The target was dynein assembly factor with WD repeat domains 1, possibly just one domain of it: MDKTCKIWDTAMGKCVGNLRGHDDEILDVVFDFTGQFITLASADSSARVYNAVTHHCICKLDGHAGEILKISFNPQGTKLLTASADKTAKVWDPKSGTCLQTLEGHTDEIFSCAFNYEGDTVITGSKDNTCRIWR

The starting design was a 90-residue minibinder: GLSDEALTLEVSLLYETRKRGRLTLALQVRMRDGDDERQFNPQVEAEVDRDGNIVRAHLSFPDGQQLPALPESSLRAFAEAIAALFFRRR

The predicted pose of the binder on its target:
Amino acid sequence: MDKTCKIWDTAMGKCVGNLRGHDDEILDVVFDFTGQFITLASADSSARVYNAVTHHCICKLDGHAGEILKISFNPQGTKLLTASADKTAKVWDPKSGTCLQTLEGHTDEIFSCAFNYEGDTVITGSKDNTCRIWR
Amino acid sequence: GLSDEALTLEVSLLYETRKRGRLTLALQVRMRDGDDERQFNPQVEAEVDRDGNIVRAHLSFPDGQQLPALPESSLRAFAEAIAALFFRRR
Repeated sequence: MDKTCKIWDTAMGKCVGNLRGHDDEILDVVFDFTGQFITLASADSSARVYNAVTHHCICKLDGHAGEILKISFNPQGTKLLTASADKTAKVWDPKSGTCLQTLEGHTDEIFSCAFNYEGDTVITGSKDNTCRIWR
Repeated sequence: GLSDEALTLEVSLLYETRKRGRLTLALQVRMRDGDDERQFNPQVEAEVDRDGNIVRAHLSFPDGQQLPALPESSLRAFAEAIAALFFRRR
């Protein structure tokens, strides 16, 4: 299992960057729509946001008490959403790493999270056999 | 910010079929609004790549059924969340 993420230019077959810092399995890789950020979520309960051009770490998303199982951007690239085994989802500022909101209510691990197309609604899916719609 | 209150949908799988990267889920969805409970039977069709990622998802309802307060622009995100939930249970 990789604890790093390599960025490849598939047209050239060439590694163009490496993203480092996670100590455990990488569970998700997300690029924002605007090309500003790359985010890695891992089983070590953290995520790291990287500059998509320079590949330098911008911030660490730290605060979940369990593995981050899914991460996504809103369509505008201004917010990150994480879903965790700690039964919460969190909304973050990708530029600062600040947790803007914690979504509580699920009674088991959250496997899935996404913003809707407008970016004004969040949907979470949990091992508790529920989906929650947050507006 | 988002509301602290969320609409909670209890989702049960009635049956599924899988054919060549296509997943079809027939679902029972129960929505609780205080003490009231409403039931819906949507179907999700999802395309899954060979790595297990949901590439596309579509939600449909029998005639006359609709999830309240789930606008058209949210249906894809909802369908993807549902498909991911049950795909992981294989």

The site lay on the target's C-terminal strands and loops. The binder's first strand paired backbone to backbone with target Asn129, Cys131 and Ile133, while its helix lay across Phe111, Ile123 and Cys131 and reached the Asn116–Glu118 loop. Near the N-terminus, binder Leu2 settled against a patch around target Trp134. All structures and binding outcomes here were computed, not measured.

## Trial 1: V11I

Binder Val11 made a backbone hydrogen bond with target Asn129 and packed against Cys131. Given V11I, the variant was expected to equal the parent, so the substitution was not kept. Isoleucine preserved those contacts and reached target Thr130, but the extra carbon apparently added little.

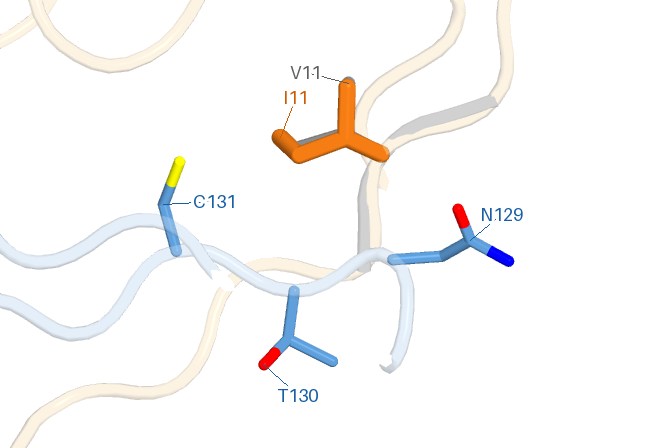
V11I beside target Asn129, Thr130 and Cys131, with the old side chain gray, the new one orange and target residues blue. Dashes in these pictures mark polar contacts in a single prediction; the text goes by what most predictions agree on, which may be fewer bonds.

## Trial 2: L70W

Binder Leu70, in a loop, rested on target Ile133. The L70W variant was predicted to bind worse and was dropped. It had no reliable pose from which to read contacts, though an indole may simply have been too large here.

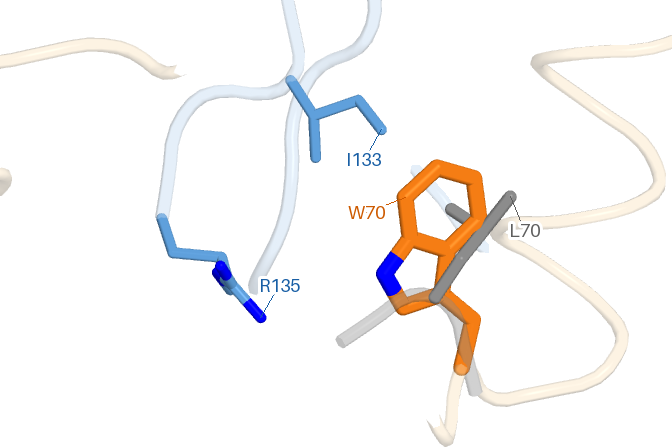
L70W laid onto the parent's pose, with target Ile133 and Arg135.

## Trial 3: A6Q

Binder Ala6, just before the first strand, lay against target Arg132 and Trp134. With A6Q, modelled binding was weaker, and the parent stood. The placement was again uncertain, so I could only suspect that a long polar side chain suited this spot poorly.

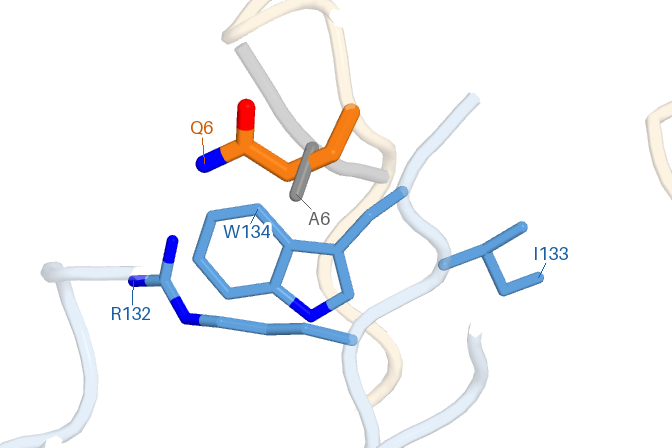
A6Q with target Arg132, Ile133 and Trp134.

## Trial 4: R88I

Binder Arg88, beyond the helix, only grazed target Leu69 and Phe111. Predicted binding by the R88I variant resembled that of the parent, which was retained. Isoleucine did pack against Phe111, but this peripheral contact seemed to count for little.

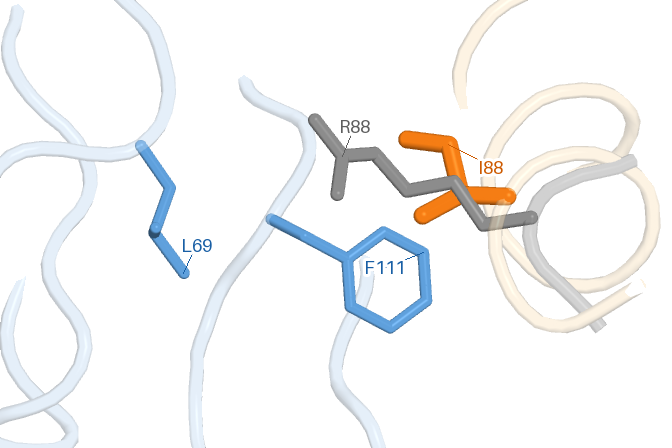
R88I with target Leu69 and Phe111.

## Trial 5: A81V

Binder Ala81, on the helix, just brushed target Ser112 and Ile123. The prediction for A81V was a large gain in binding, and it became the parent. Valine packed against target Cys113, Ile123 and Thr124, and its backbone hydrogen-bonded to Ser112. Nearby, binder Ala77 picked up target Asn116, and binder Leu85 reached Ser126. The added methyl groups probably filled a hollow and seated the helix more snugly.

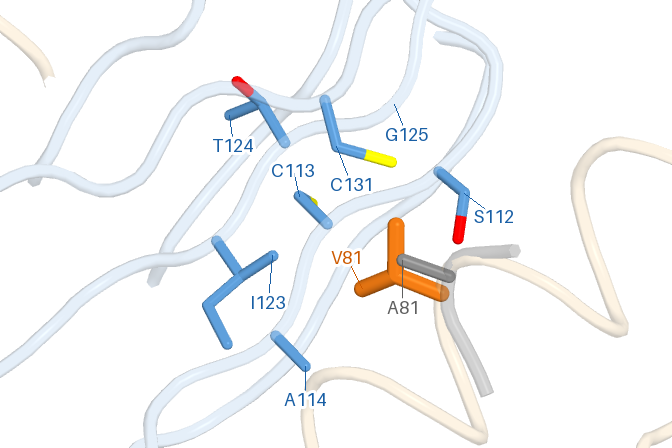
A81V among target Ser112, Cys113, Ala114, Ile123, Thr124, Gly125 and Cys131.

## Trial 6: A6K

Binder Ala6 still sat against target Arg132 and Trp134. Given A6K, the variant was expected to fall short of the parent and was set aside. Lysine lost that packing and only skimmed target Ile133. Its charge beside Arg132 may have hurt, but neutral glutamine had also fared worse, suggesting that length and polarity were the shared problem.

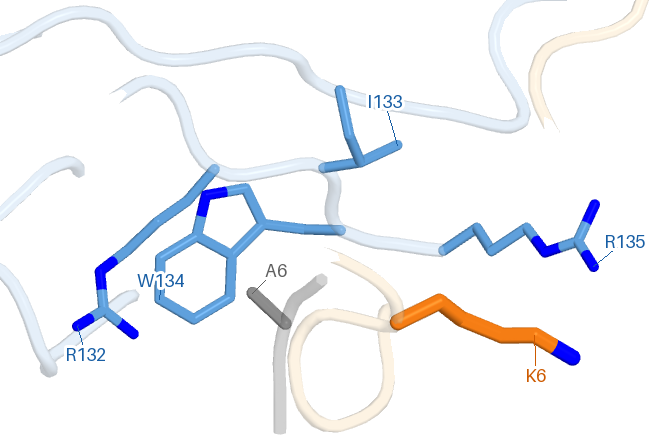
A6K with target Arg132, Ile133, Trp134 and Arg135.

## Trial 7: V11T

Binder Val11 paired with target Asn129 and touched Cys131. The V11T variant was predicted to bind about as well and was not adopted. Threonine kept both contacts and added a hydrogen bond to the Asn129 backbone, while elsewhere binder Ser73 lost its backbone bond to target Tyr117 and some packing shifted. Valine, isoleucine and threonine are all β-branched, so holding the strand's shape may have been what mattered.

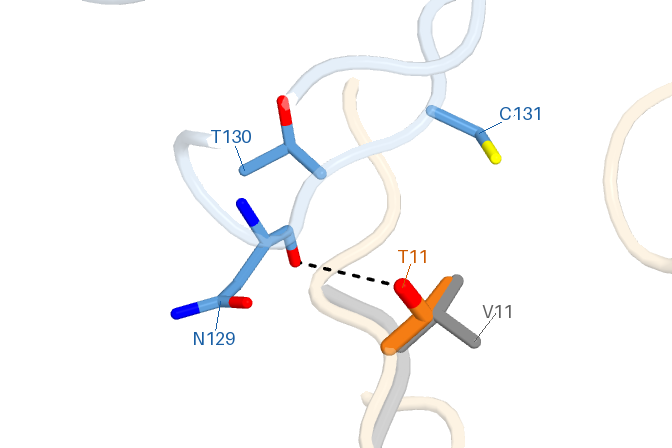
V11T with target Asn129, Thr130 and Cys131.

## Trial 8: A84M

Binder Ala84, on the helix, made glancing contact with target Ser112. With A84M, modelled binding was about as strong as before, leaving the parent unchanged. Methionine packed against Ser112, but a small polar residue probably offered little hydrophobic surface to bury.

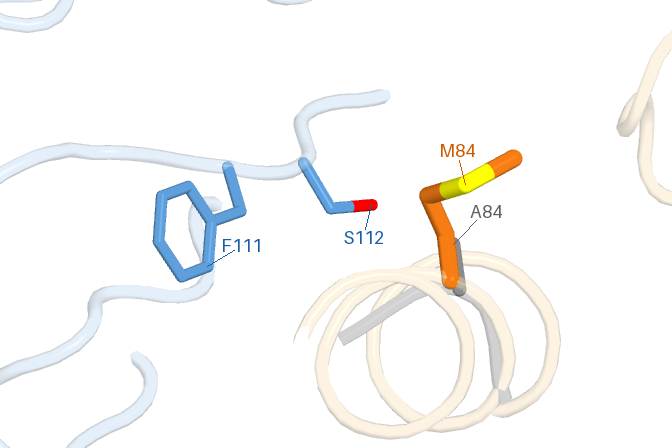
A84M with target Phe111 and Ser112.

## Trial 9: A77F

Binder Ala77, also on the helix, lay against target Asn116. Predicted binding by the A77F variant trailed the parent's by a wide margin, and it was discarded. The ring touched target Phe115, Asn116 and Tyr117, while binder Ser73 lost its backbone bond to Tyr117. That bond had also gone in V11T without evident cost, so more likely the bulky ring crowded the helix against this loop.

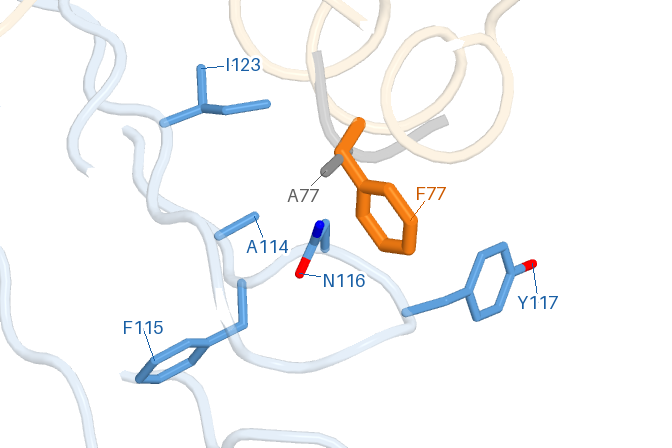
A77F with target Ala114, Phe115, Asn116, Tyr117 and Ile123.

## Trial 10: L70I/P71T/F78E

In the binder, Leu70 rested on target Ile133, Pro71 grazed Arg135, and Phe78 covered Ile123 and Cys131. The computed verdict on L70I/P71T/F78E was much weaker binding, and none was kept. Ile70 held its contact, Thr71 found no stable partner, and Glu78 retained only Ile123. Binder Ser73 and Ser74 also lost hydrogen bonds to target Tyr117 and Asn116. A carboxylate on a hydrophobic patch was a plausible cause, although the substitutions were not tested separately.

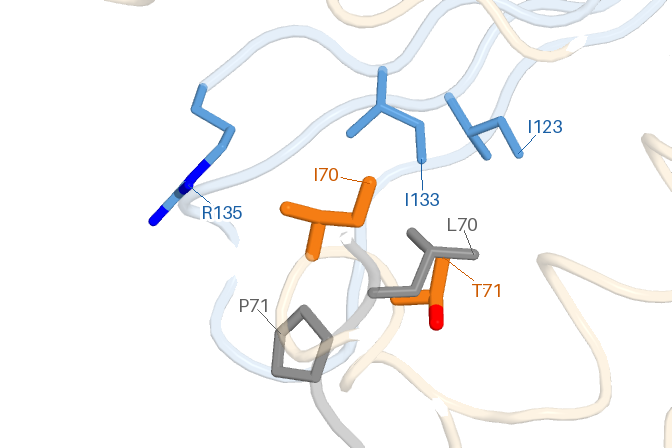
L70I and P71T with target Ile123, Ile133 and Arg135.

## Trial 11: A6P

Binder Ala6 lay against target Arg132 and Trp134. Given A6P, the variant was expected to surpass the parent, and it took over that role. Proline touched the same residues, so new partners did not explain the gain. Unlike glutamine or lysine, it is compact and nonpolar, and its ring may have stiffened the entry into the strand while sitting comfortably against the indole.

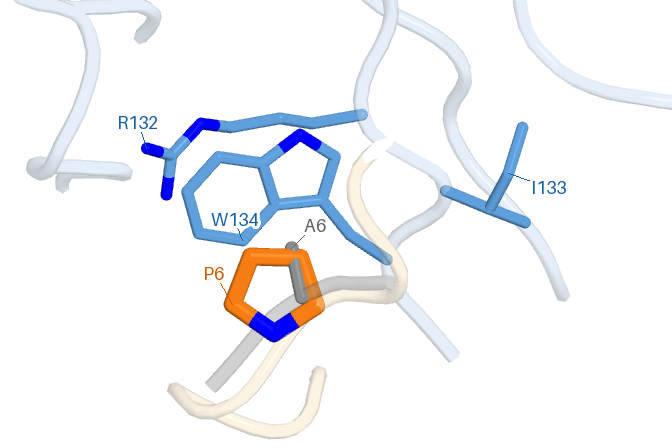
A6P with target Arg132, Ile133 and Trp134.

## Trial 12: T8V

Binder Thr8, in the first strand, packed against target Thr130 and Arg132. The T8V variant was predicted to bind about as well and was not carried forward. Valine, nearly the same shape, kept the same partners, suggesting that the hydroxyl was dispensable.

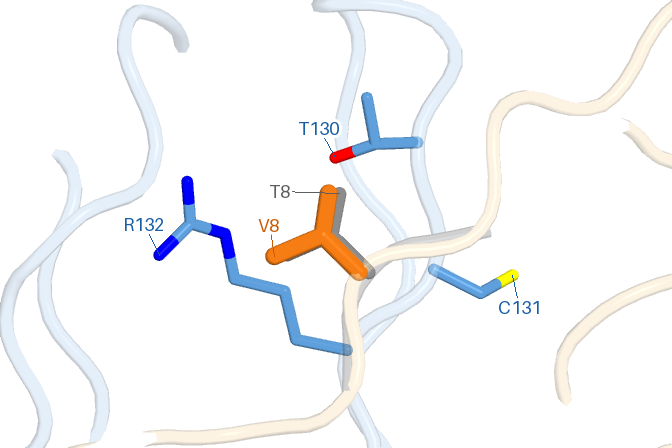
T8V with target Thr130, Cys131 and Arg132.

## Trial 13: A69N

Binder Ala69, in a loop, hydrogen-bonded through its backbone to target Arg135. With A69N, modelled binding matched that of the parent, which stayed. Asparagine made the same bond, presumably because this main-chain contact depended little on the side chain.

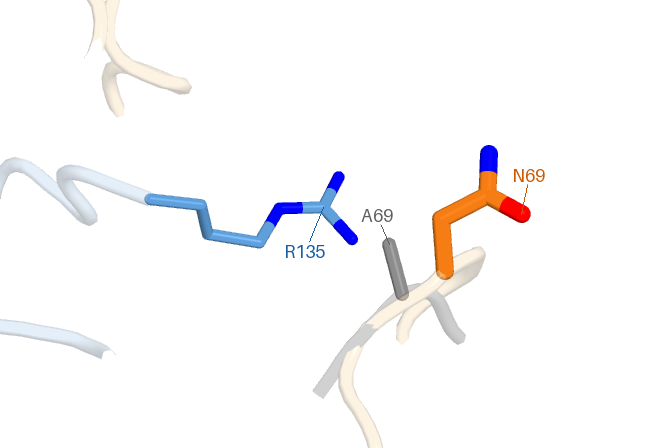
A69N with target Arg135.

## Trial 14: L2V/S74G/V81A

Binder Leu2 nestled among target Gln101, Leu103, Val122, Trp134 and Arg135. On the binder's helix, Ser74 hydrogen-bonded to target Asn116, and Val81 packed against Cys113, Ile123 and Thr124. Predicted binding by L2V/S74G/V81A fell far below the parent's, and the set was dropped. Val2 kept a backbone bond to Gln101 but packed only against Leu103 and Trp134, Gly74 lost the hydrogen bond, and Ala81 hardly reached the target. Undoing A81V probably contributed, given trial 5, but every substitution here removed contacts.

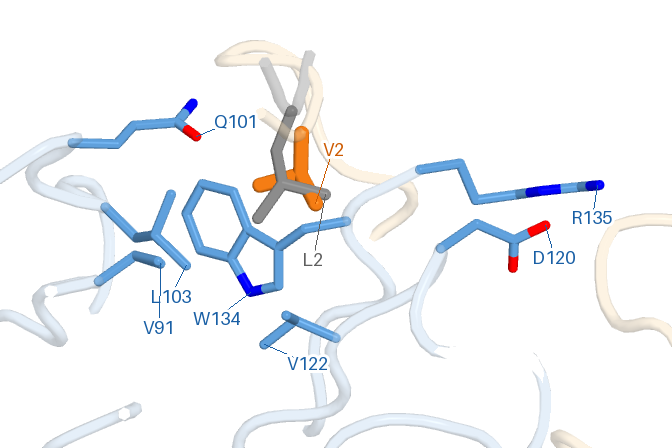
L2V with target Val91, Gln101, Leu103, Asp120, Val122, Trp134 and Arg135.

## Trial 15: L2F

Binder Leu2 occupied the patch around target Leu103, Val122 and Trp134. The prediction for L2F was no real change in binding, so leucine stayed. Phenylalanine left Leu103 but spread onto target Val91, Phe115, Asp120 and Thr121. The patch evidently had room for a ring, though the wider footprint brought no advantage.

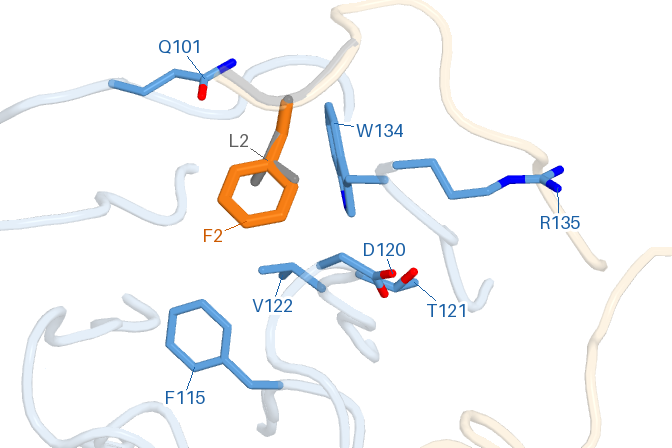
L2F with target Gln101, Phe115, Asp120, Thr121, Val122, Trp134 and Arg135.

## Trial 16: L9V

Binder Leu9 paired its backbone with target Cys131 and laid its side chain on Ile133. Given L9V, the variant was expected to equal the parent and was not adopted. Valine kept the pairing and packed against Cys131 instead, while binder Ile82 lost touch with that cysteine. The exchange appeared roughly even.

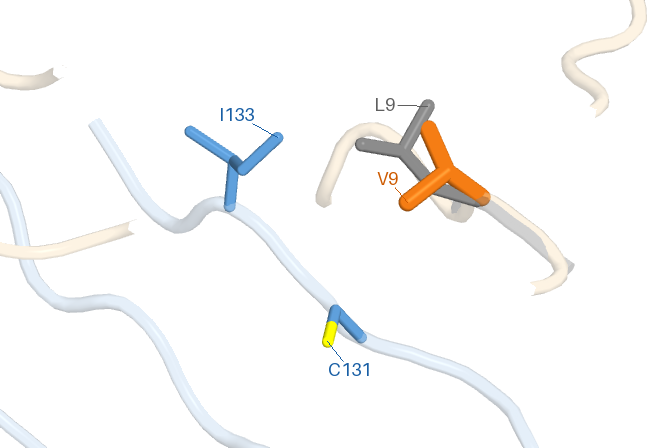
L9V with target Cys131 and Ile133.

## Trial 17: L7F/S73N/F78Y

Binder Leu7 paired with and packed against target Ile133, binder Ser73 engaged Tyr117 and Glu118, and binder Phe78 covered Ile123 and Cys131. The L7F/S73N/F78Y variant was predicted to bind far worse and was discarded. Phe7 kept the pairing but packed against Arg135, whose bond to binder Ala69 disappeared. Asn73 drew back from the target loop, and Tyr78 traded Cys131 for Ile133. The larger side chains may have disturbed a close fit, but none could be blamed individually.

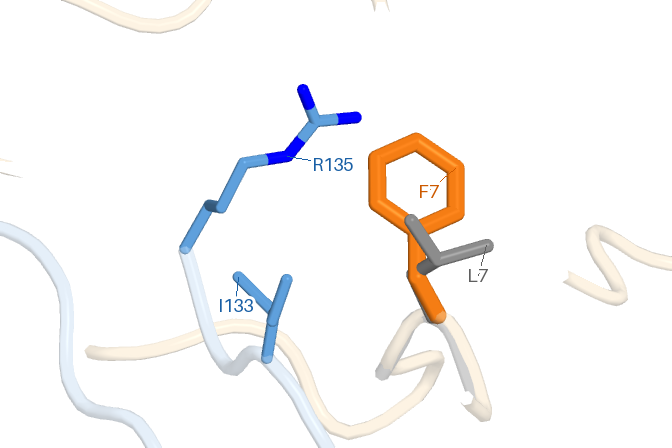
L7F with target Ile133 and Arg135.

## Trial 18: L9I/F78L/L85V

Binder Leu9 paired with target Cys131 and touched Ile133, binder Phe78 covered Ile123 and Cys131, and binder Leu85 lay on Phe111 and Ser126. With L9I/F78L/L85V, modelled binding was stronger, and all were carried forward. Ile9 packed against Cys131, Leu78 kept the phenylalanine's partners, and Val85 met Phe111 and Gly125. Binder Ala77 and Arg88 gained packing on target Asn116 and Phe111, while binder Val11, Leu70 and Ser73 each gave up some contact. Trimmer aliphatic side chains may have let the helix settle better, but the credit belonged to the set.

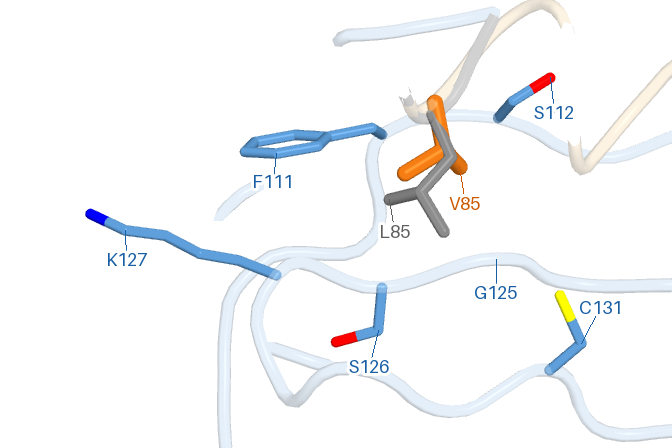
L85V with target Phe111, Ser112, Gly125, Ser126, Lys127 and Cys131.

## The design and its target

The best design carried A6P/L9I/F78L/A81V/L85V, had a confidently modelled interface, and was predicted to bind far better than the start: GLSDEPLTIEVSLLYETRKRGRLTLALQVRMRDGDDERQFNPQVEAEVDRDGNIVRAHLSFPDGQQLPALPESSLRALAEVIAAVFFRRR

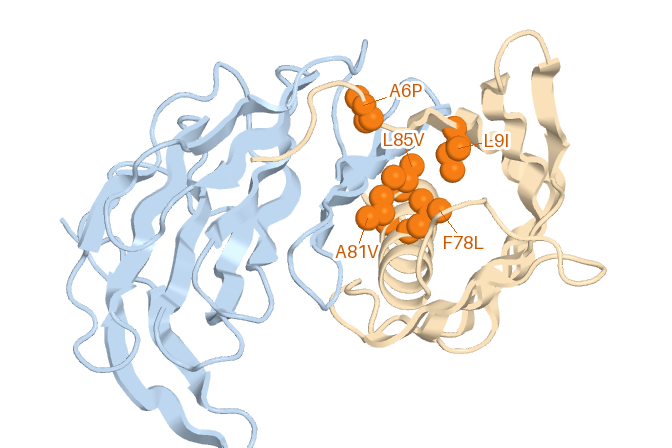
The final complex, with the target pale blue, the binder pale orange and side chains that differ from the start as orange spheres.

The predictions favored a binder that paired a strand with target Asn129–Ile133 and fitted modest hydrophobic side chains onto the adjoining surface. Valine at binder position 81, against target Cys113, Ile123 and Thr124, gave the clearest gain. Leu78 and Val85 flanked it, favored as a set with Ile9. Binder position 6 preferred compact proline against target Arg132 and Trp134, and position 2 accepted leucine or phenylalanine in the neighboring patch. Binder Leu7 on target Ile133, and the small Ser73 and Ser74 at the Asn116–Glu118 loop, were worth preserving, though they were changed only in combinations.

Binder positions 8, 9 and 11 tolerated β-branched residues, and the substitutions tried at 69, 84 and 88 made little difference. The predictions argued against long polar side chains at binder position 6, bulky aromatics at 70 and 77 and, less certainly, charged or polar groups at 78. Overall, they favored a close fit between helix and sheet over simply touching more of the target.